The binder covers one face of a β-sheet in the target, a DUF3168 domain-containing protein from Bacillaceae, along with a neighboring acidic stretch of loop and helix. This surface mixes hydrophobic and aromatic side chains with a few arginines.

Target sequence: MIKQENKLAADLEGSFDLPVFVDEASEDELPADNNYFLIVYGDLFQTNTEGNLSQEVYVVFISEDNPQIESQSIDIVTLGVRVSGFVFSRSIKERIQKGETDDFFNRVTFIFRRLLKHER

Starting design, an 82-residue minibinder: RRRVYSLLRVRVGDETYTFLIFYQRGNVSATALPRDSRVLSAREAPDGIVRIRVRIGDDYYLFTLQREGNRFRLVSVERVRQ

All structures here are computed, and each substitution's effect is inferred from how a model rates the interface, not from measurement. Every substitution is in the binder, and each mutant is compared with the baseline, the best design so far.

## Mutant 1: V75L

Binder V75, on strand 7, has no steady contact with the target. What does V75L do?

Result: The mutant is predicted to bind better and becomes the baseline. Leucine makes no steady contact either, but binder N27 gains a hydrogen bond to the backbone of target Q97. The effect is probably indirect.

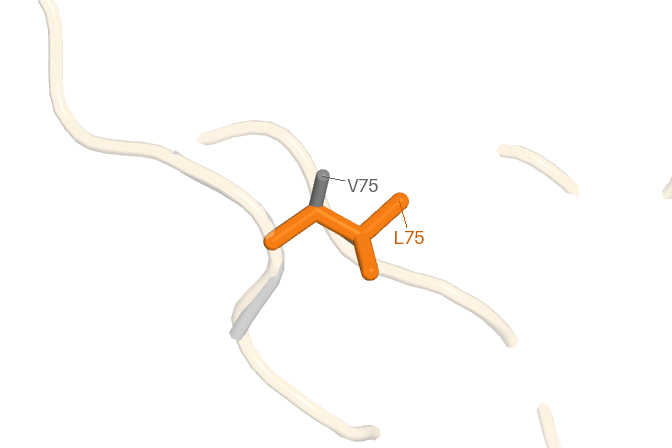
V75L, with no target residue near enough to draw; close-ups show old side chains in gray, new ones in orange and target residues in blue. Dashes in these pictures mark polar contacts in a single prediction; the discussion ignores those that don't recur across predictions.

## Mutant 2: N27H

Binder N27, on strand 3, hydrogen-bonds to the target's Q97 backbone. How does N27H fare?

Result: It underperforms in silico. Histidine rests against target G99 without that bond, and binder Q24 loses contact with target L30 and N34. The ring may fit this loop less well than a small amide.

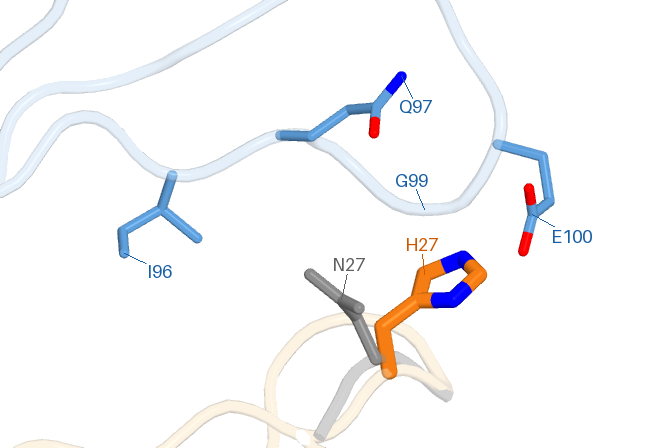
N27H beside target Q97 and G99.

## Mutant 3: N27R and A32I

N27R replaces the same hydrogen-bonding residue, while A32I enlarges a strand 3 alanine that grazes target R90 and I92. What follows?

Result: A weaker binder is expected. Arginine meets target G99 and forms a salt bridge with E100, but lacks the Q97 bond. Isoleucine still only brushes the target. Either substitution could be responsible.

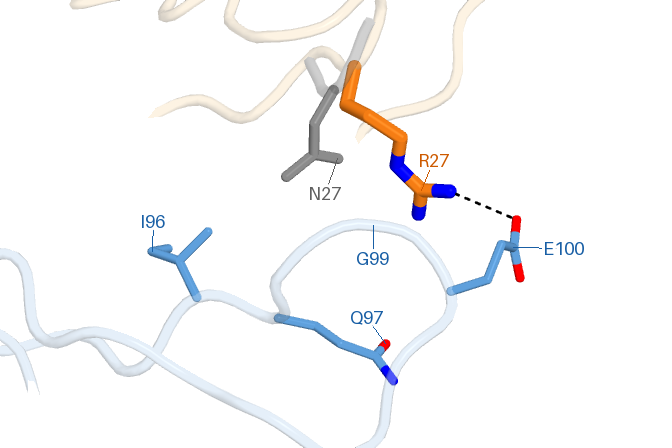
N27R beside target Q97, G99 and E100.

## Mutant 4: N27P

What if N27P puts proline where binder N27 bonds to target Q97?

Result: The substitution is predicted to be harmful. Proline lies against target G99 and cannot donate a hydrogen bond. Every replacement so far trades Q97 for G99, suggesting that asparagine sits more comfortably here.

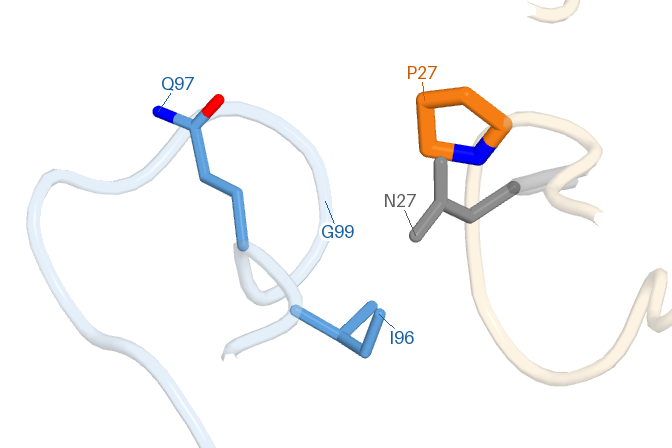
N27P beside target I96, Q97 and G99.

## Mutant 5: L33W

Binder L33, in a loop, packs against target Y58 and hydrogen-bonds through its backbone to R90. What is the effect of L33W?

Result: L33W is predicted to destabilize the complex. Tryptophan touches target Y58, I92 and I111, but the R90 bond disappears and binder R9 switches from target D43 to E56. The bulky ring may displace its surroundings.

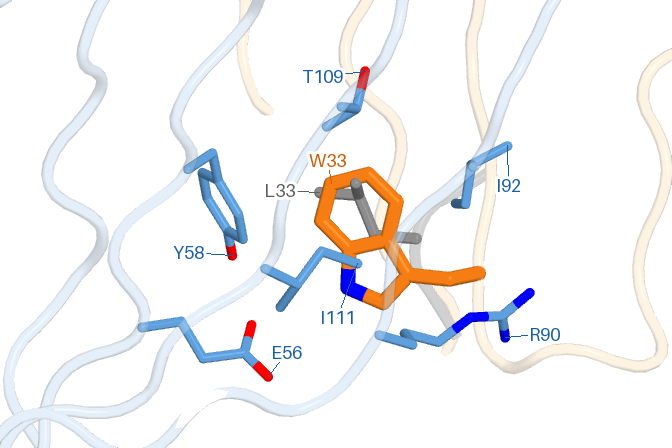
L33W among target Y58, R90, I92 and I111.

## Mutant 6: T18W and S29D

Binder T18, on strand 2, skims target Y58, and binder S29, on strand 3, hydrogen-bonds to target R107. How do T18W and S29D fare together?

Result: The mutant is predicted to bind far worse. The model cannot place it confidently, so there are no contacts to interpret and neither substitution can be singled out.

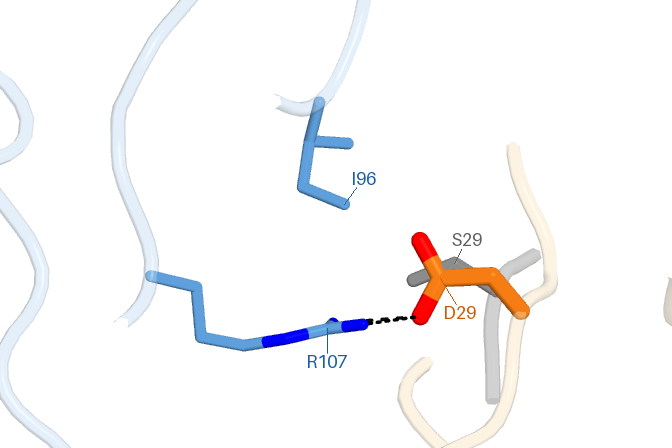
S29D beside target I96 and R107.

## Mutant 7: R1H

Binder R1, at the N-terminus, only brushes target S26 and D28. Does R1H matter?

Result: It is predicted to be harmless, with no clear gain, so the baseline stays. Histidine settles against target S26. This peripheral side chain probably contributes little.

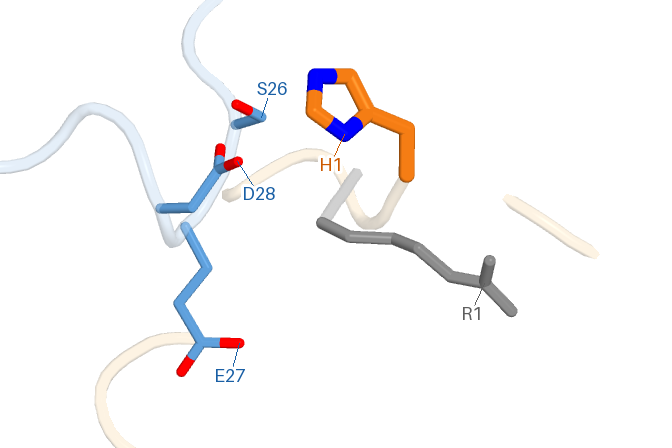
R1H beside target S26, E27 and D28.

## Mutant 8: L33K

L33K puts a charge on the binder residue that contacts target Y58 and R90. What happens?

Result: A much weaker binder is expected. Lysine forms a salt bridge with target E56 and touches I111, but leaves Y58 and R90, while binder R9 loses its bridge to target D43. The new ion pair seems a poor exchange for leucine's hydrophobic fit.

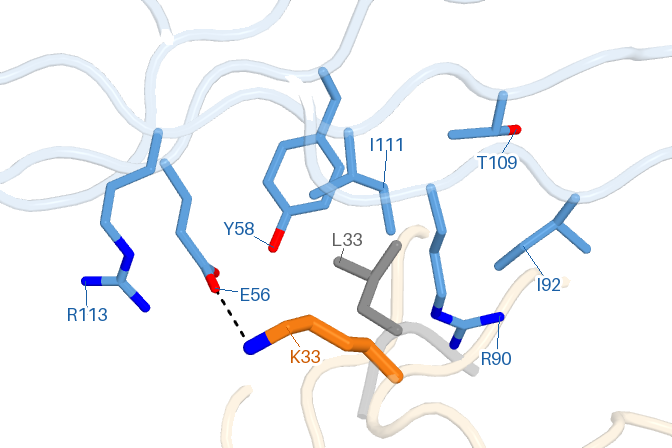
L33K among target E56, Y58, R90 and I111.

## Mutant 9: Y5H and S29D

Binder Y5, on strand 1, lies against target D23, L38 and V40 and hydrogen-bonds to the D23 backbone. Binder S29 bonds to target R107. What do Y5H and S29D do?

Result: The pair underperforms badly in silico. Histidine keeps only target L38, aspartate forms a salt bridge with R107, and binder R2 loses its backbone bond to target E27. S29D appears in both this mutant and mutant 6, making it a suspect, though neither isolates it.

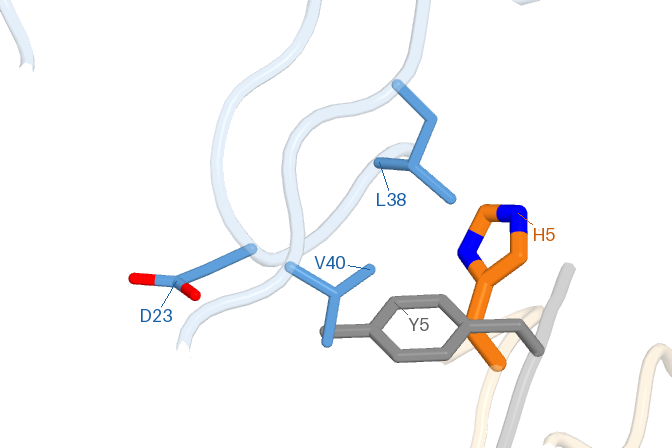
Y5H beside target D23, L38 and V40.

## Mutant 10: Q24E and R35H

Binder Q24, on strand 2, touches target L30 and hydrogen-bonds to N34 and Y36. Binder R35, in a loop, rests against the like-charged target R90. What comes of Q24E with R35H?

Result: Together they are predicted to destabilize the complex greatly. Glutamate touches target F105 without the old hydrogen bonds, and histidine hardly reaches R90. An acid may be unwelcome near target E27, but the two effects cannot be separated.

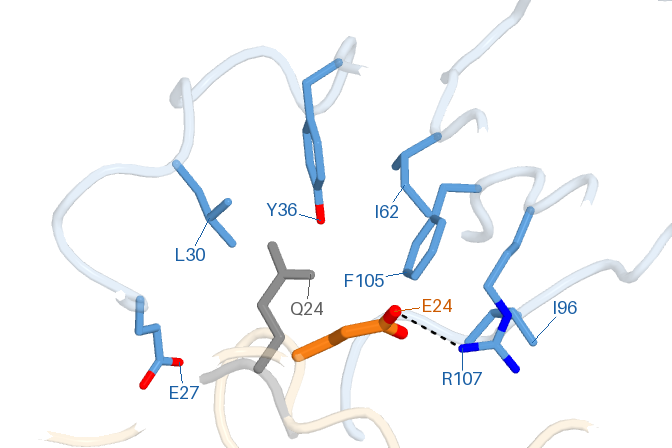
Q24E among target E27, L30, Y36 and F105.

## Mutant 11: R2N

Binder R2, in the N-terminal loop, makes a backbone-to-backbone hydrogen bond with target E27. How does R2N compare?

Result: Predicted binding is about the same, and the baseline stays. Asparagine keeps the bond, which needs no particular side chain. Binder N27 loses its bond to target Q97, so that bond alone may not explain the earlier results at position 27.

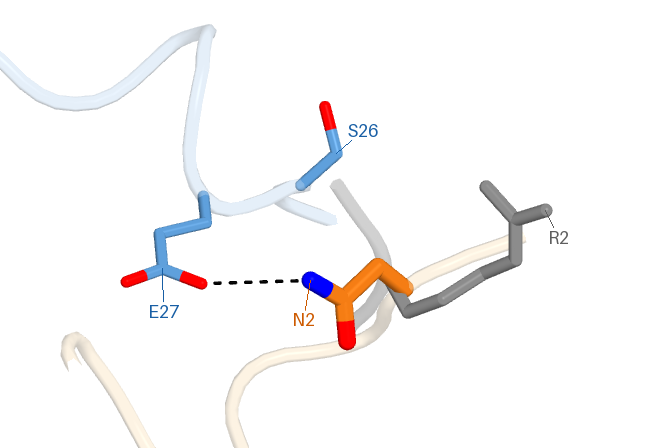
R2N beside target S26 and E27.

## Mutant 12: S29T

S29T adds a methyl group to the binder serine that hydrogen-bonds to target R107. What is the effect?

Result: The mutant is predicted to bind worse. Threonine keeps the bond, but binder Q24 loses target L30 and N34. The site may have little room for anything larger than serine.

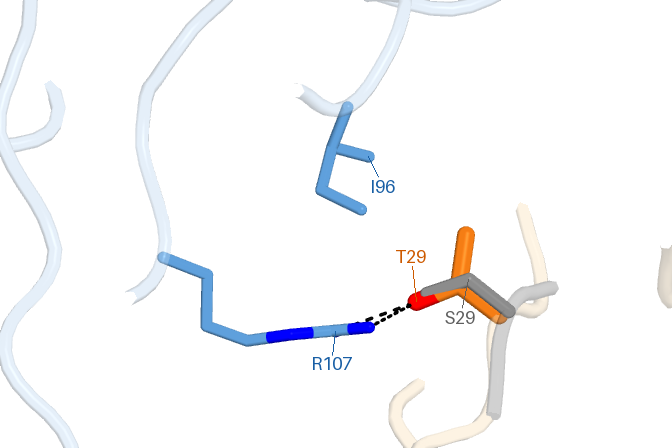
S29T beside target I96 and R107.

## Mutant 13: A32K

Binder A32 makes only glancing contact with target R90 and I92. What does A32K do?

Result: It is predicted to be very harmful, and no reliable bound arrangement emerges. A long, positive side chain might crowd the site or repel target R90, but there are no contacts to confirm this.

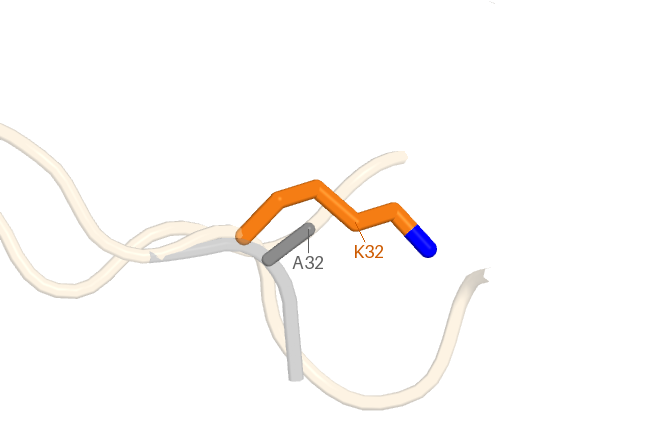
A32K, with no target residue near enough to draw.

## Mutant 14: L20F

Binder L20, on strand 2, sits against target Y58. How does L20F fare?

Result: It performs about equally in silico and is not kept. Phenylalanine retains target Y58 and reaches V40, while binder L7 loses V40. One hydrophobic contact apparently replaces another.

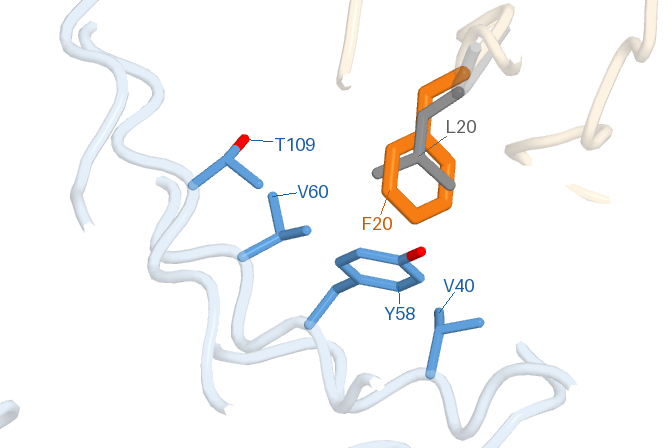
L20F beside target V40, Y58 and V60.

## Mutant 15: P34N and I52L

Binder P34, in a loop, grazes target R90, and binder I52, on strand 5, has no steady target contact. What follows from P34N with I52L?

Result: The mutant is expected to be a stronger binder, and both substitutions enter the baseline. The asparagine's backbone hydrogen-bonds to target R90, binder L33 picks up target I111, and L52 makes no steady contact. A more flexible loop might help, but neither substitution is tested alone.

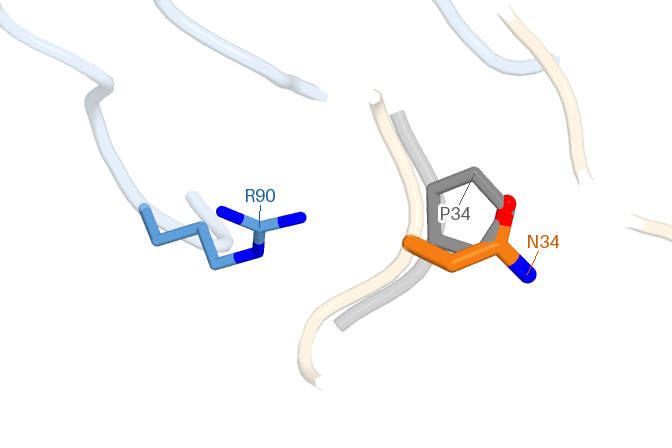
P34N beside target R90.

## Mutant 16: R25L

Binder R25, in a loop, hydrogen-bonds through its backbone to target E27. What does R25L change?

Result: The substitution is predicted to be neutral and is not carried forward. Leucine packs against target K98 and F105, perhaps offsetting the lost E27 bond.

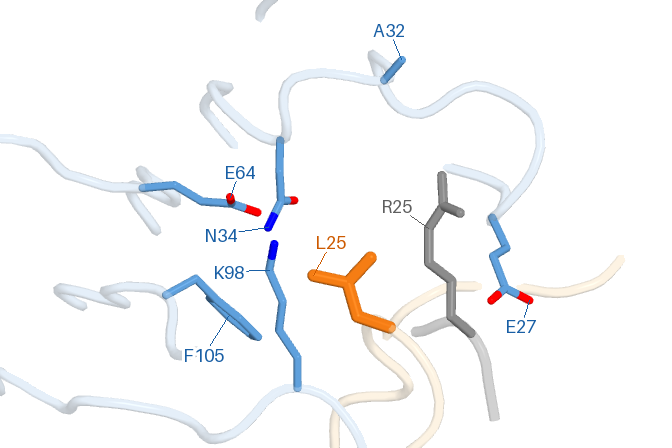
R25L among target E27, K98 and F105.

## Mutant 17: Y5V

Binder Y5 contacts target L38 and V40 and hydrogen-bonds to the D23 backbone. What happens with Y5V?

Result: Y5V is predicted to stabilize the complex greatly and joins the baseline. Valine gives up target D23 but keeps L38 and V40, and binder V4 and F22 now also reach L38. Binder N34 loses its bond to target R90. A compact, nonpolar side chain probably lets its neighbors close around L38, a gain not seen with histidine in mutant 9.

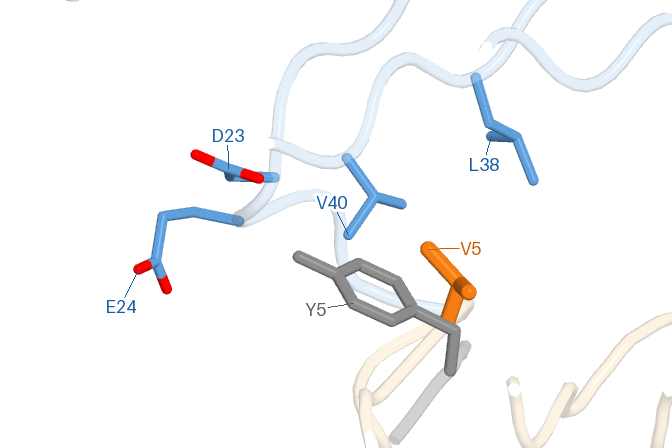
Y5V beside target D23, L38 and V40.

## Mutant 18: F22Y

Binder F22, on strand 2, lies against target L38, V60 and R107. Does F22Y make a difference?

Result: The mutant is predicted to bind about as well, so the baseline stays. Tyrosine keeps the same partners, and its hydroxyl makes no hydrogen bond to the target. The ring seems to do the work.

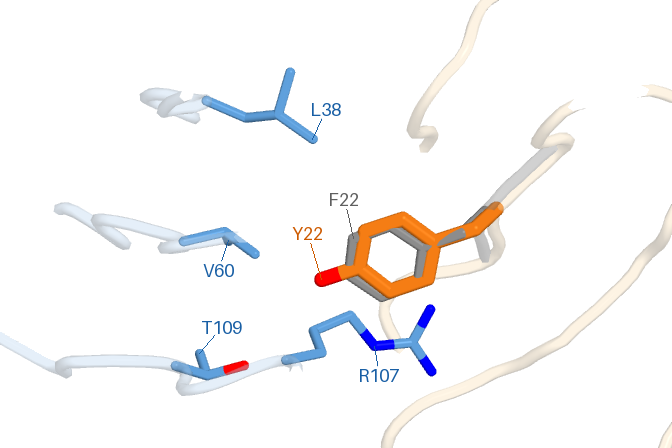
F22Y among target L38, V60 and R107.

## Mutant 19: L33F

Binder L33 still contacts target Y58 and bonds through its backbone to R90. How does L33F compare?

Result: It underperforms by a wide margin in silico. Phenylalanine keeps both interactions and adds target I92, T109 and I111, while binder R25 loses its bond to target E27. The contacts do not readily explain so large a drop. With tryptophan and lysine also faring poorly, leucine's size and shape probably matter.

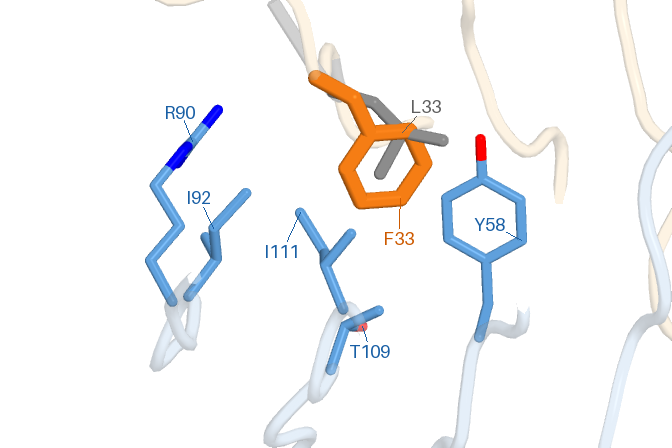
L33F among target Y58, I92, T109 and I111.

## What the target wants

The best design is mutant 17, which carries Y5V, P34N, I52L and V75L. It is predicted to bind far better than the starting design, with a confidently modelled interface.

Final sequence: RRRVVSLLRVRVGDETYTFLIFYQRGNVSATALNRDSRVLSAREAPDGIVRLRVRIGDDYYLFTLQREGNRFRLLSVERVRQ

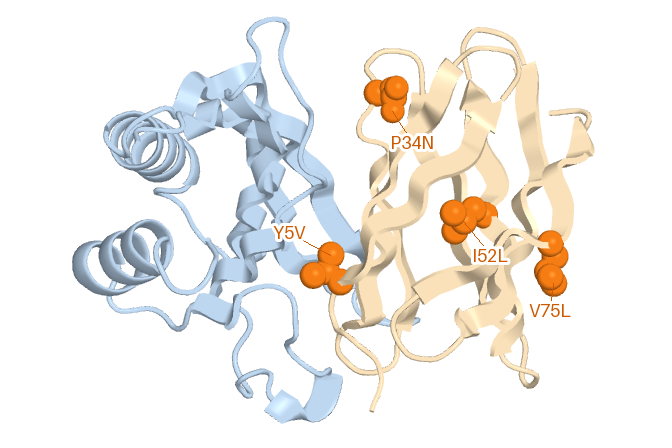
The whole final complex, with the target in pale blue, the binder in pale orange and side chains that differ from the start as orange spheres.

The predictions favor a closely fitted hydrophobic core. Binder V4, V5 and an aromatic ring at 22 gather around target L38, with V5 also covering V40 and the ring covering V60. Binder L7, L20 and L33 meet target Y58. Position 5 does best with compact valine and position 33 with leucine, while 20 accepts leucine or phenylalanine.

Around this core, the modelled interface is polar. The backbone of binder R2 and V4 pairs with target E27 and A25, and binder R3 forms a salt bridge with target E24. Binder Q24, S29 and T31 hydrogen-bond to target R107. Serine is favored at 29 and asparagine at 27, while the side chains at 1, 2 and 25 tolerate the changes tried.

The predictions argue against aromatic rings or lysine at 33, lysine at 32 and threonine at 29. Acids at 24 and 29 are suspect, though tested only alongside other substitutions. An added contact or salt bridge is not enough to make a substitution worthwhile: on this surface, the predictions favor side chains that fit without crowding their neighbors.